Substitutions in a minibinder against a Rhodococcus glyoxalase

The starting design was an 85-residue minibinder that lay edge to edge with a strand of its target, a glyoxalase from the Rhodococcus erythropolis group. All structures and binding outcomes here came from computation, and none was measured.

Target, possibly one domain of the protein: MAFDISALNPKQQEVVAFWQGYNVPGEWRLGATDERGATEVFMKGDGFEWSILIEPNGEMATQERRDGGEWETGIEI

Starting binder: MRVRIRVRVHDGKTLKSVVVFLIVGNRLLLIEATAIEKSKDEIVVEFTVDSDGLVDVLVTIFYLDKNGNPQTATVEVKAHPPPSQ

The predicted pose of the binder on its target:
């Protein structure tokens, strides 16, 4: 099945497009949407996964894990 | 929920420590976080928040710059429950 985000609002779609713009090989899948409209999307690549929770206003929270390990929030400076 | 945060510094910085706060309204509540990994340029901390929704977390990072001078950086992140299986 193709990854279909047409039900997301434009700001949420922009967030998905931002992450897809890195062209990292992997499979995208749609996750759950909560009662506030915040939607989670996933990307599974080679040995890692991204979880991106996208709020209706376009704000996001991201997590990553390796090889089925623990989900982590990353901070780089 | 259980939150795990990985902090990495670059460009010749040396990481010294981090302090984690929970943001509740206009207050900062110190969180007792456990360092589960630590190196010169990376630290992983883990803590538990008594919430099943999104919370705002403030991370204060103490580091040495490339010249060895002490610096701080403060980063706000949203913590959320791990994805369900």
């Amino acid at each position: 099945m193709a990854f279909d985000i047409s039900a997301l609002n434009p700001k949420q779609q922009e967030v998905v497009a931002f992450w897809q713009g890195y062209n990292v090989p992997g499979e995208w899948r749609l996750g759950a949407t909560d009662e506030r409209g915040a939607t989670e999307v996933f990307m599974k690549g080679d040995g890692f996964e991204w979880s991106i929770l996208i709020e209706p206003n376009g704000e996001m929270a991201t997590q990553e894990r390796r090889d089925g390990g623990e989900w982590e929030t990353g901070i780089e400076i | 929920m259980r939150v795990r945060i990985r902090v990495r510094v670059h460009d010749g910085k040396t990481l010294k420590s981090v302090v984690v706060f929970l943001i509740v309204g206009n207050r900062l509540l110190l969180i007792e976080a456990t360092a589960i990994e630590k190196s010169k340029d990376e630290i992983v901390v883990e803590f538990t928040v008594d919430s099943d929704g999104l919370v705002d977390v403030l991370v204060t990072i103490f580091y040495l710059d490339k010249n060895g001078n002490p610096q701080t950086a403060t980063v706000e992140v949203k913590a959320h429950p791990p994805p369900s299986q």

The binder's first strand and H10 made backbone hydrogen bonds with target T73, I75 and I77. Binder R4 and R6 formed salt bridges with target E72, and R8 with target E76, while nonpolar side chains gathered around the two target isoleucines. Near the binder's C-terminus, H80 rested on target L53, A61 and Q63, and P82 and P83 reached target W71. Each step altered the best design so far, called the parent.

Step 1. With R4K+R6Q, binding was expected to decrease relative to the parent. Both first-strand arginines had paired with target E72, and the variant could not be placed on the target with confidence. Weaker charge pairing may have been the cause, but neither substitution could be blamed individually. The parent was kept.

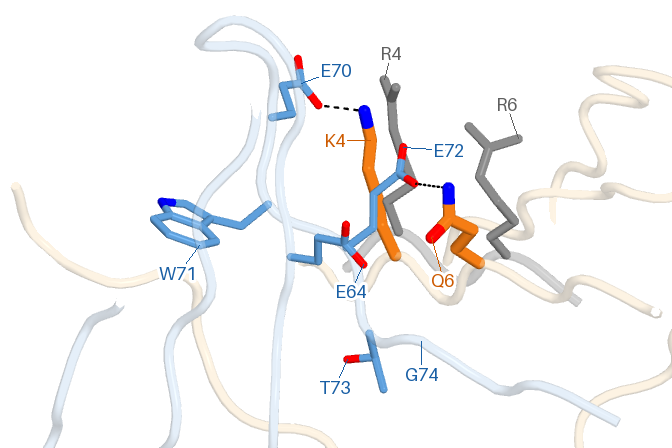
R4K+R6Q near target E70, E72 and T73, with old side chains in gray, new ones in orange and target residues in blue. Only one of the repeated predictions is pictured each time, with dashes for its possible hydrogen bonds; the discussion ignores those that don't recur across predictions.

Step 2. For R8L, the predicted binding outlook was neutral. Leucine gave up the salt bridge to target E76 but still lay against that residue, and the backbone bonds to target I75 and I77 survived. The strand pairing apparently did not need this charge. R8 stayed.

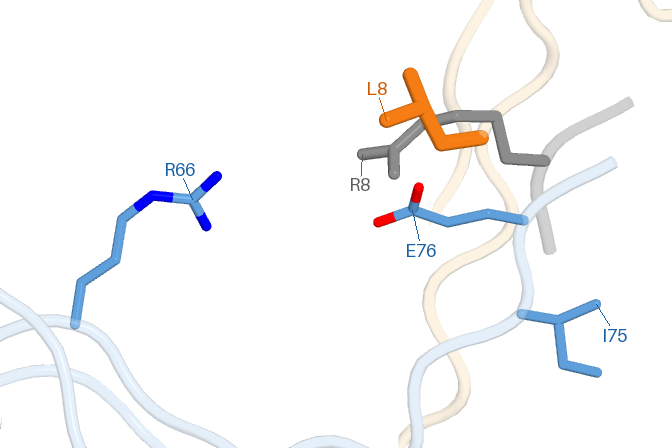
R8L with target R66, I75 and E76.

Step 3. V59L left predicted binding unchanged. Valine, on the binder's sixth strand, had packed against target I75, whereas the longer leucine only grazed it, and binder I5 lost its contact there too. The extra carbon brought no closer fit, and valine was retained.

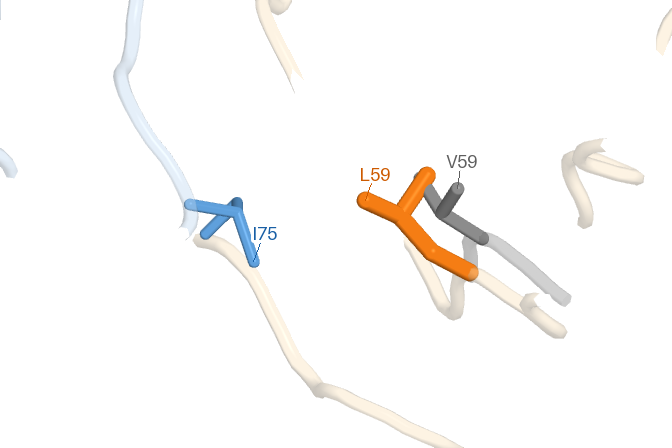
V59L beside target I75.

Step 4. The binder bearing Y63F was predicted to perform like the parent. Both rings, also on the sixth strand, rested on target I77, suggesting that the tyrosine hydroxyl added little to this nonpolar contact. The substitution was not adopted.

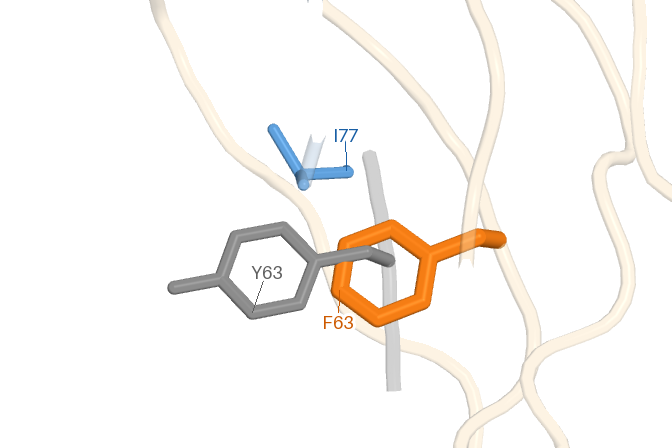
Y63F beside target I77.

Step 5. With H80K in place, the model indicated that the binder plausibly bound better. Histidine in this loop had touched target L53, A61 and Q63 and hydrogen-bonded to Q63. Lysine kept these partners and added packing on target S51 and T62, a hydrogen bond to S51 and a salt bridge to E40. Binder P83 also reached target S51. A slender chain with a charged tip seemed to suit this partly nonpolar, partly acidic patch. The variant became the parent.

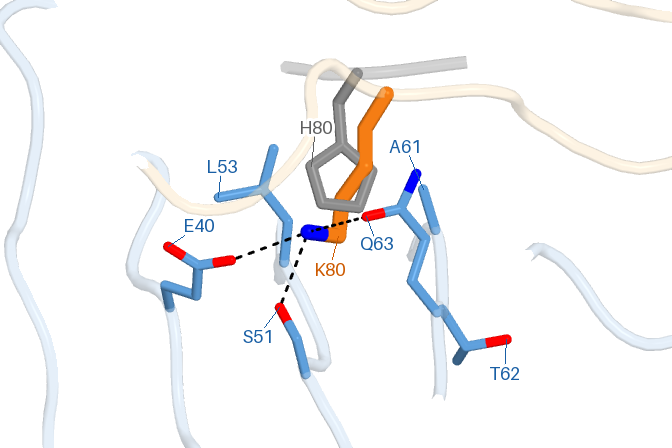
H80K among target E40, S51, L53, A61, T62 and Q63.

Step 6. R8K gave no change in computed affinity. Although still positive, lysine did not reproduce arginine's salt bridge to target E76, and only the backbone bonds to target I75 and I77 remained. As with leucine, the bridge looked dispensable. The parent stood.

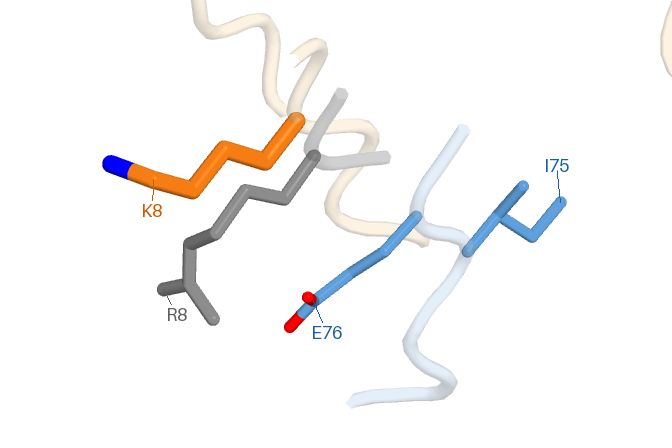
R8K with target I75 and E76.

Step 7. With G53R, binding was expected to increase. The loop glycine had no consistent target partner, and arginine brought a positive charge close to target R36. Like charges normally repel, so the contacts did not explain the gain. G53R was carried forward.

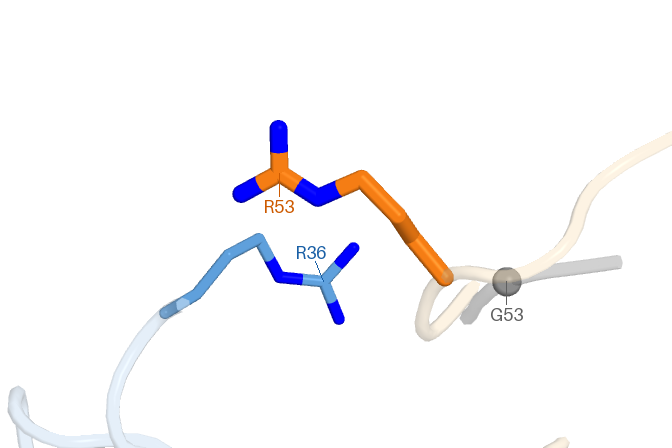
G53R near target R36.

Step 8. The computed outlook for V77E was neutral. Glutamate, on the binder's seventh strand, lay against target T73 and I75 just as valine had. Its methylene groups may have supplied the packing, with the charge finding no partner. Valine stayed.

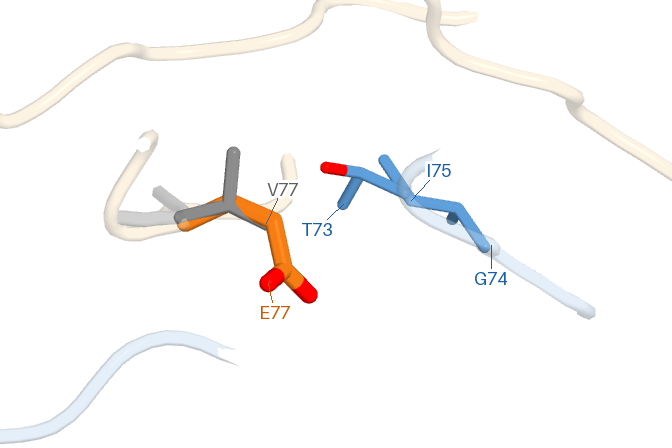
V77E over target T73, G74 and I75.

Step 9. K80G left modelled binding unchanged. Every lysine side-chain contact vanished, yet the segment settled differently: G80 made a backbone hydrogen bond to target T73, binder K78 made one to target Q63, and binder A79 and P81 met target T73 and W71, respectively. Glycine's flexibility may have allowed an arrangement that offset the loss. K80 was retained.

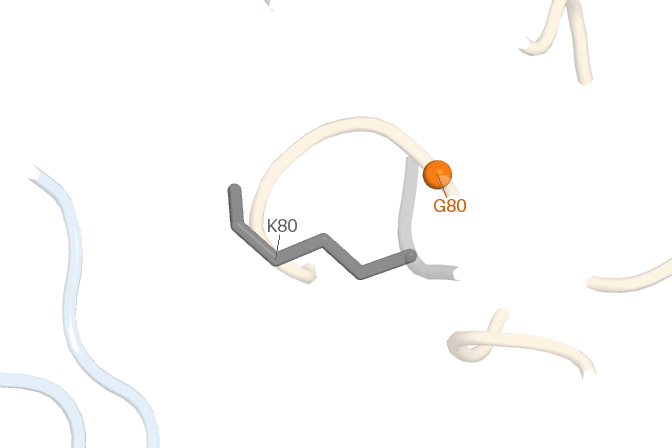
K80G, with the old binder laid onto the new pose and no target residue close enough to be drawn.

Step 10. The binder bearing K78E was predicted to underperform the parent by a wide margin. Lysine, on the seventh strand, had lain against target E59 and A61. Glutamate lost that packing and put a negative charge beside E59, making repulsion a likely contributor. The substitution was discarded.

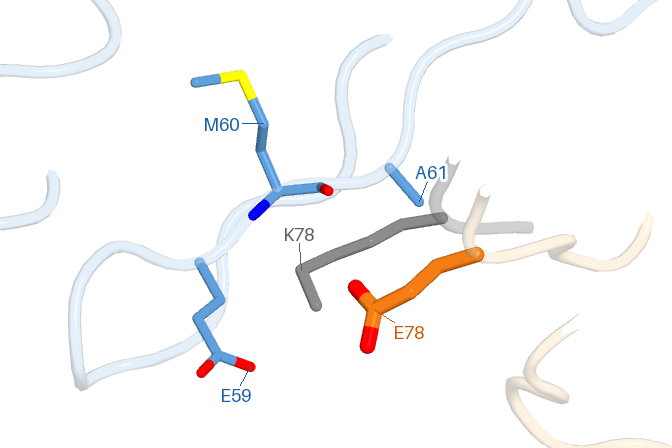
K78E near target E59, M60 and A61.

Step 11. With T72V+A79V, the binder plausibly bound better, according to the prediction. Both sites were on the seventh strand. Binder position 72 had no lasting target contact before or after. Alanine 79 had brushed target A61, and valine brushed T73 as well, while binder V77 lost its packing on target T73 and I75. These contacts offered little explanation. Valine favors strands and may have steadied the binder, but neither substitution was tested alone. Both entered the parent.

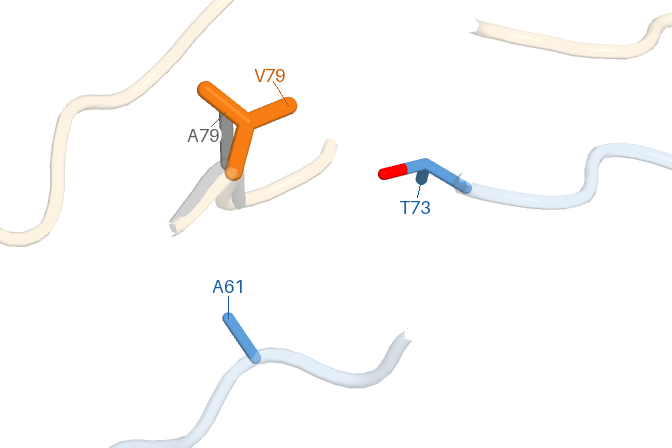
A79V with target A61 and T73.

Step 12. H10K produced no change in predicted affinity. In the loop after the first strand, lysine replaced histidine's hydrogen bond to target E76 with a salt bridge, touched target I77 and kept the backbone bond to it. Charge pairing with E76 again seemed to count for little, and H10 stayed.

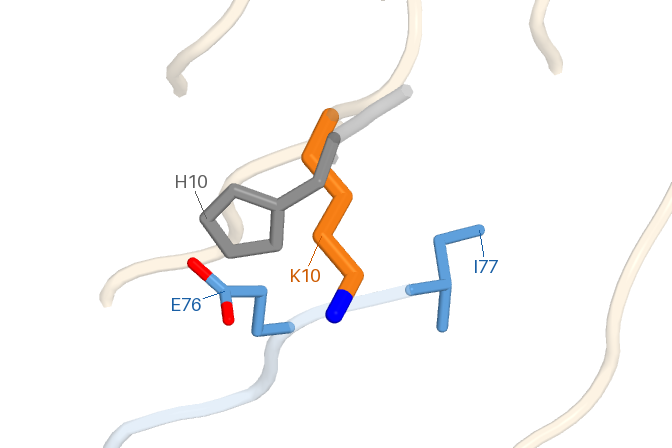
H10K with target E76 and I77.

Step 13. With K80Q, binding was expected to fall sharply. Glutamine still hydrogen-bonded to target S51 and touched L53, A61 and Q63, but lost the E40 salt bridge, the backbone bond to Q63 and the packing on S51 and T62. Binder P83 also lost target E40 and S51. Glutamine perhaps filled the site less well without permitting the rearrangement seen with glycine. Lysine was kept.

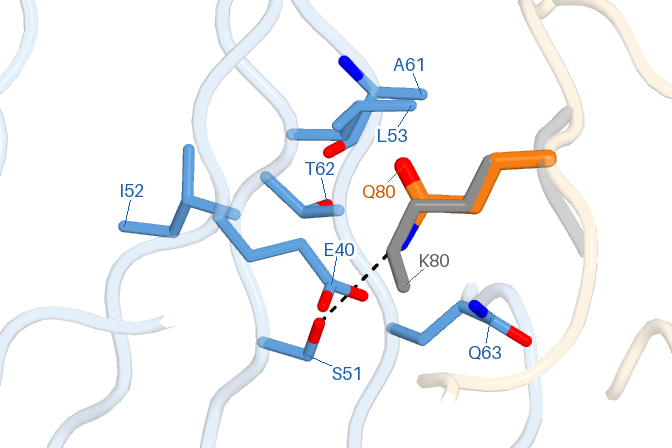
K80Q among target E40, S51, L53, A61, T62 and Q63.

Step 14. The modelled outlook for V9I was neutral. Either first-strand side chain packed against target I77, although with isoleucine binder K13 no longer did. Valine appeared large enough for this contact and was retained.

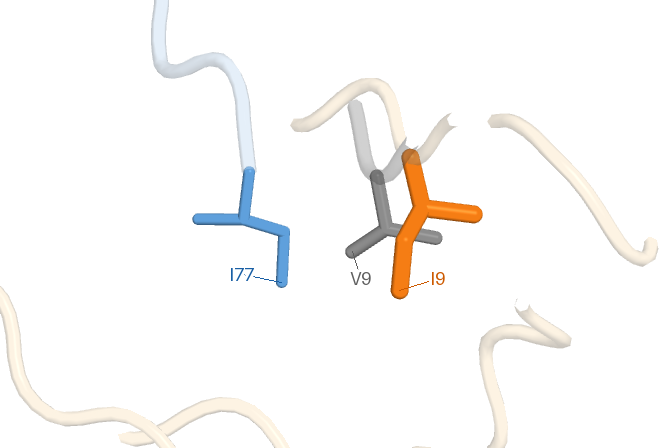
V9I beside target I77.

Step 15. R6M+K80Y weakened predicted binding. Methionine preserved the strand pairing and still touched target E72, but could not form the salt bridge. Tyrosine hydrogen-bonded to target S51 and Q63 and kept most of lysine's packing, but lacked its bridge to target E40. Binder P83 lost target E40 and S51, and binder K78 lost target A61. Either substitution could have been responsible, and neither was adopted.

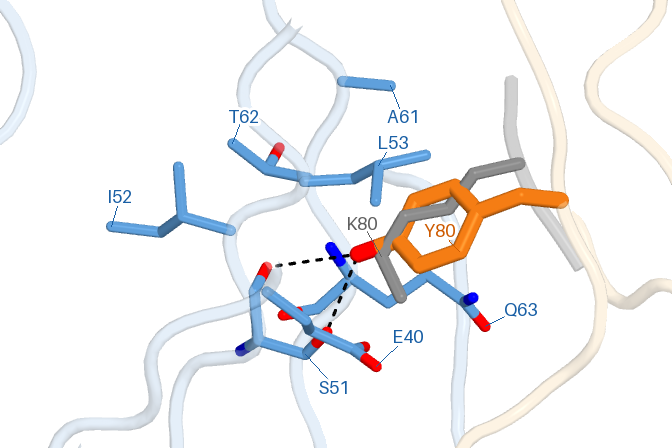
K80Y among target E40, S51, L53, A61, T62 and Q63.

Step 16. The binder bearing K80R was predicted to perform far below the parent. Arginine kept the salt bridge to target E40 and the hydrogen bond to S51, so those were evidently not enough. Like glutamine, it lost the backbone bond to target Q63 and the packing on S51 and T62, and binder P83 again parted from target S51. Its broad tip probably fitted the site less well than lysine's small one. K80 stayed.

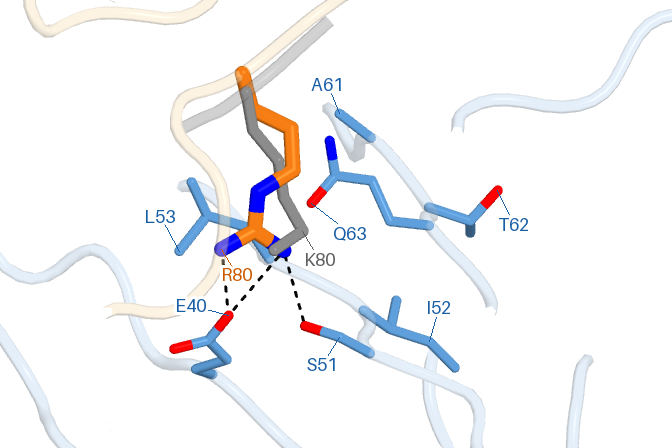
K80R among target E40, S51, L53, A61, T62 and Q63.

Step 17. With H10I, the binder plausibly bound about the same in the model. Isoleucine could not hydrogen-bond to target E76 as histidine had, but it lay against that residue and kept the backbone bond to target I77. A polar side chain seemed optional here. The parent was unchanged.

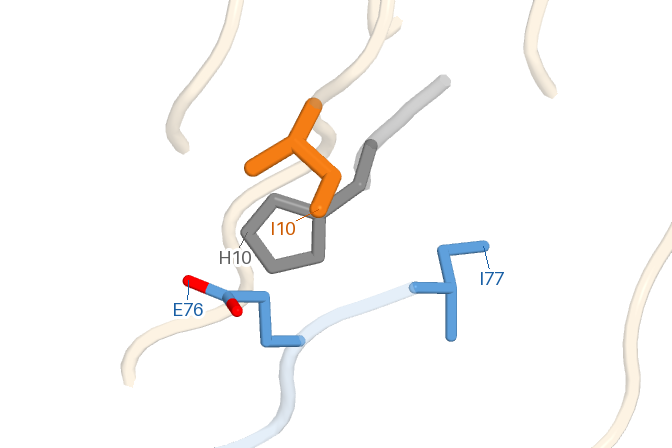
H10I with target E76 and I77.

Step 18. L54I gave a gain in computed affinity. Both isomers, in the loop beside binder R53, packed against target L53, E55, M60 and A61, and the only contact to change was a lost one, between binder K13 and target I77. Branching nearer the backbone may have improved the fit or stiffened the loop, though the contacts did not show this. The variant became the parent.

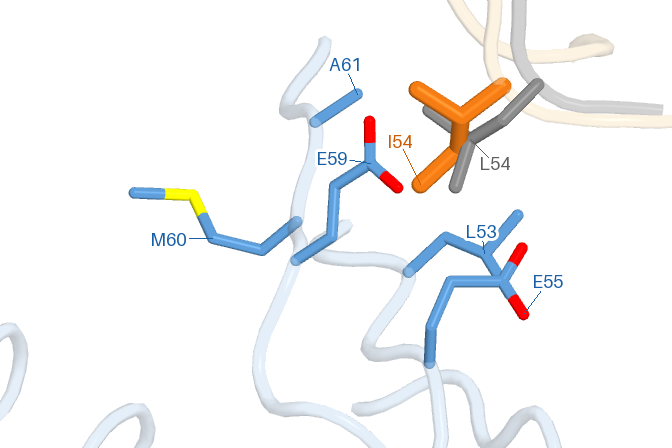
L54I against target L53, E55, E59, M60 and A61.

Step 19. With H10P+L29I, binding was expected to stay level. Proline still touched target E76 but lost the hydrogen bond to it and, having no backbone NH, the bond to target I77. Binder K13 gained a hydrogen bond to the I77 backbone, possibly compensating. Position 29, on the binder's third strand, had no regular target contact with either residue. The pair was not kept.

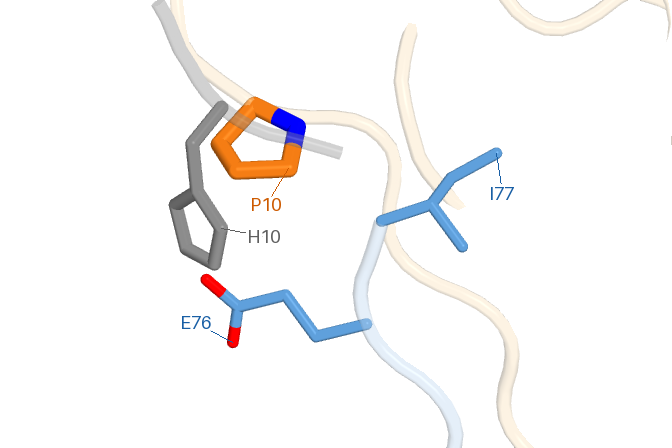
H10P with target E76 and I77.

The best design overall was the one from step 18, carrying G53R+L54I+T72V+A79V+H80K. It was predicted to bind far better than the start, with a confidently modelled interface.

Final binder: MRVRIRVRVHDGKTLKSVVVFLIVGNRLLLIEATAIEKSKDEIVVEFTVDSDRIVDVLVTIFYLDKNGNPQVATVEVKVKPPPSQ

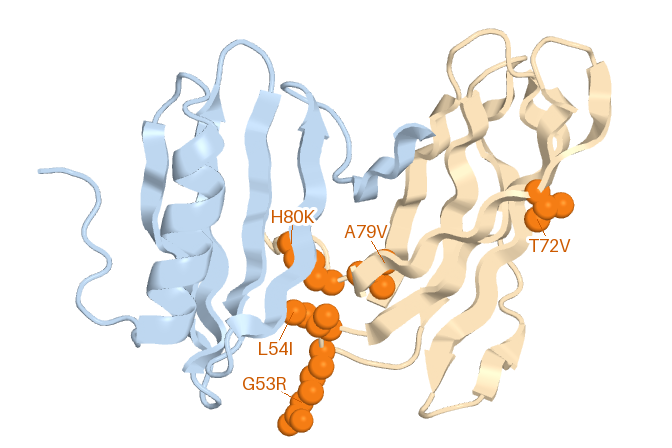
The final complex, with the target in pale blue, the binder in pale orange and side chains that differ from the start as orange spheres.

Taken together, the predictions favored a binder strand paired through its backbone with target T73, I75 and I77, with nonpolar side chains at binder positions 5, 7, 9, 59, 61, 63 and 75 covering the two isoleucines. Enlarging V9 or V59 brought no benefit, nor did charge pairing with target E76 matter much. Arginines at binder positions 4 and 6, near target E72, looked worth keeping, though they were only replaced in double substitutions.

The predicted gains came elsewhere: lysine at binder position 80, reaching across target L53 and A61 to S51 and E40; isoleucine at 54 on the neighboring, largely nonpolar patch; arginine at 53, for unclear reasons; and valines at 72 and 79 as a pair. Binder P82 and P83 remained against target W71 in that design. The models most clearly disfavored a negative charge at binder position 78, beside target E59, and glutamine or arginine at 80, where only glycine, in a different arrangement, matched lysine.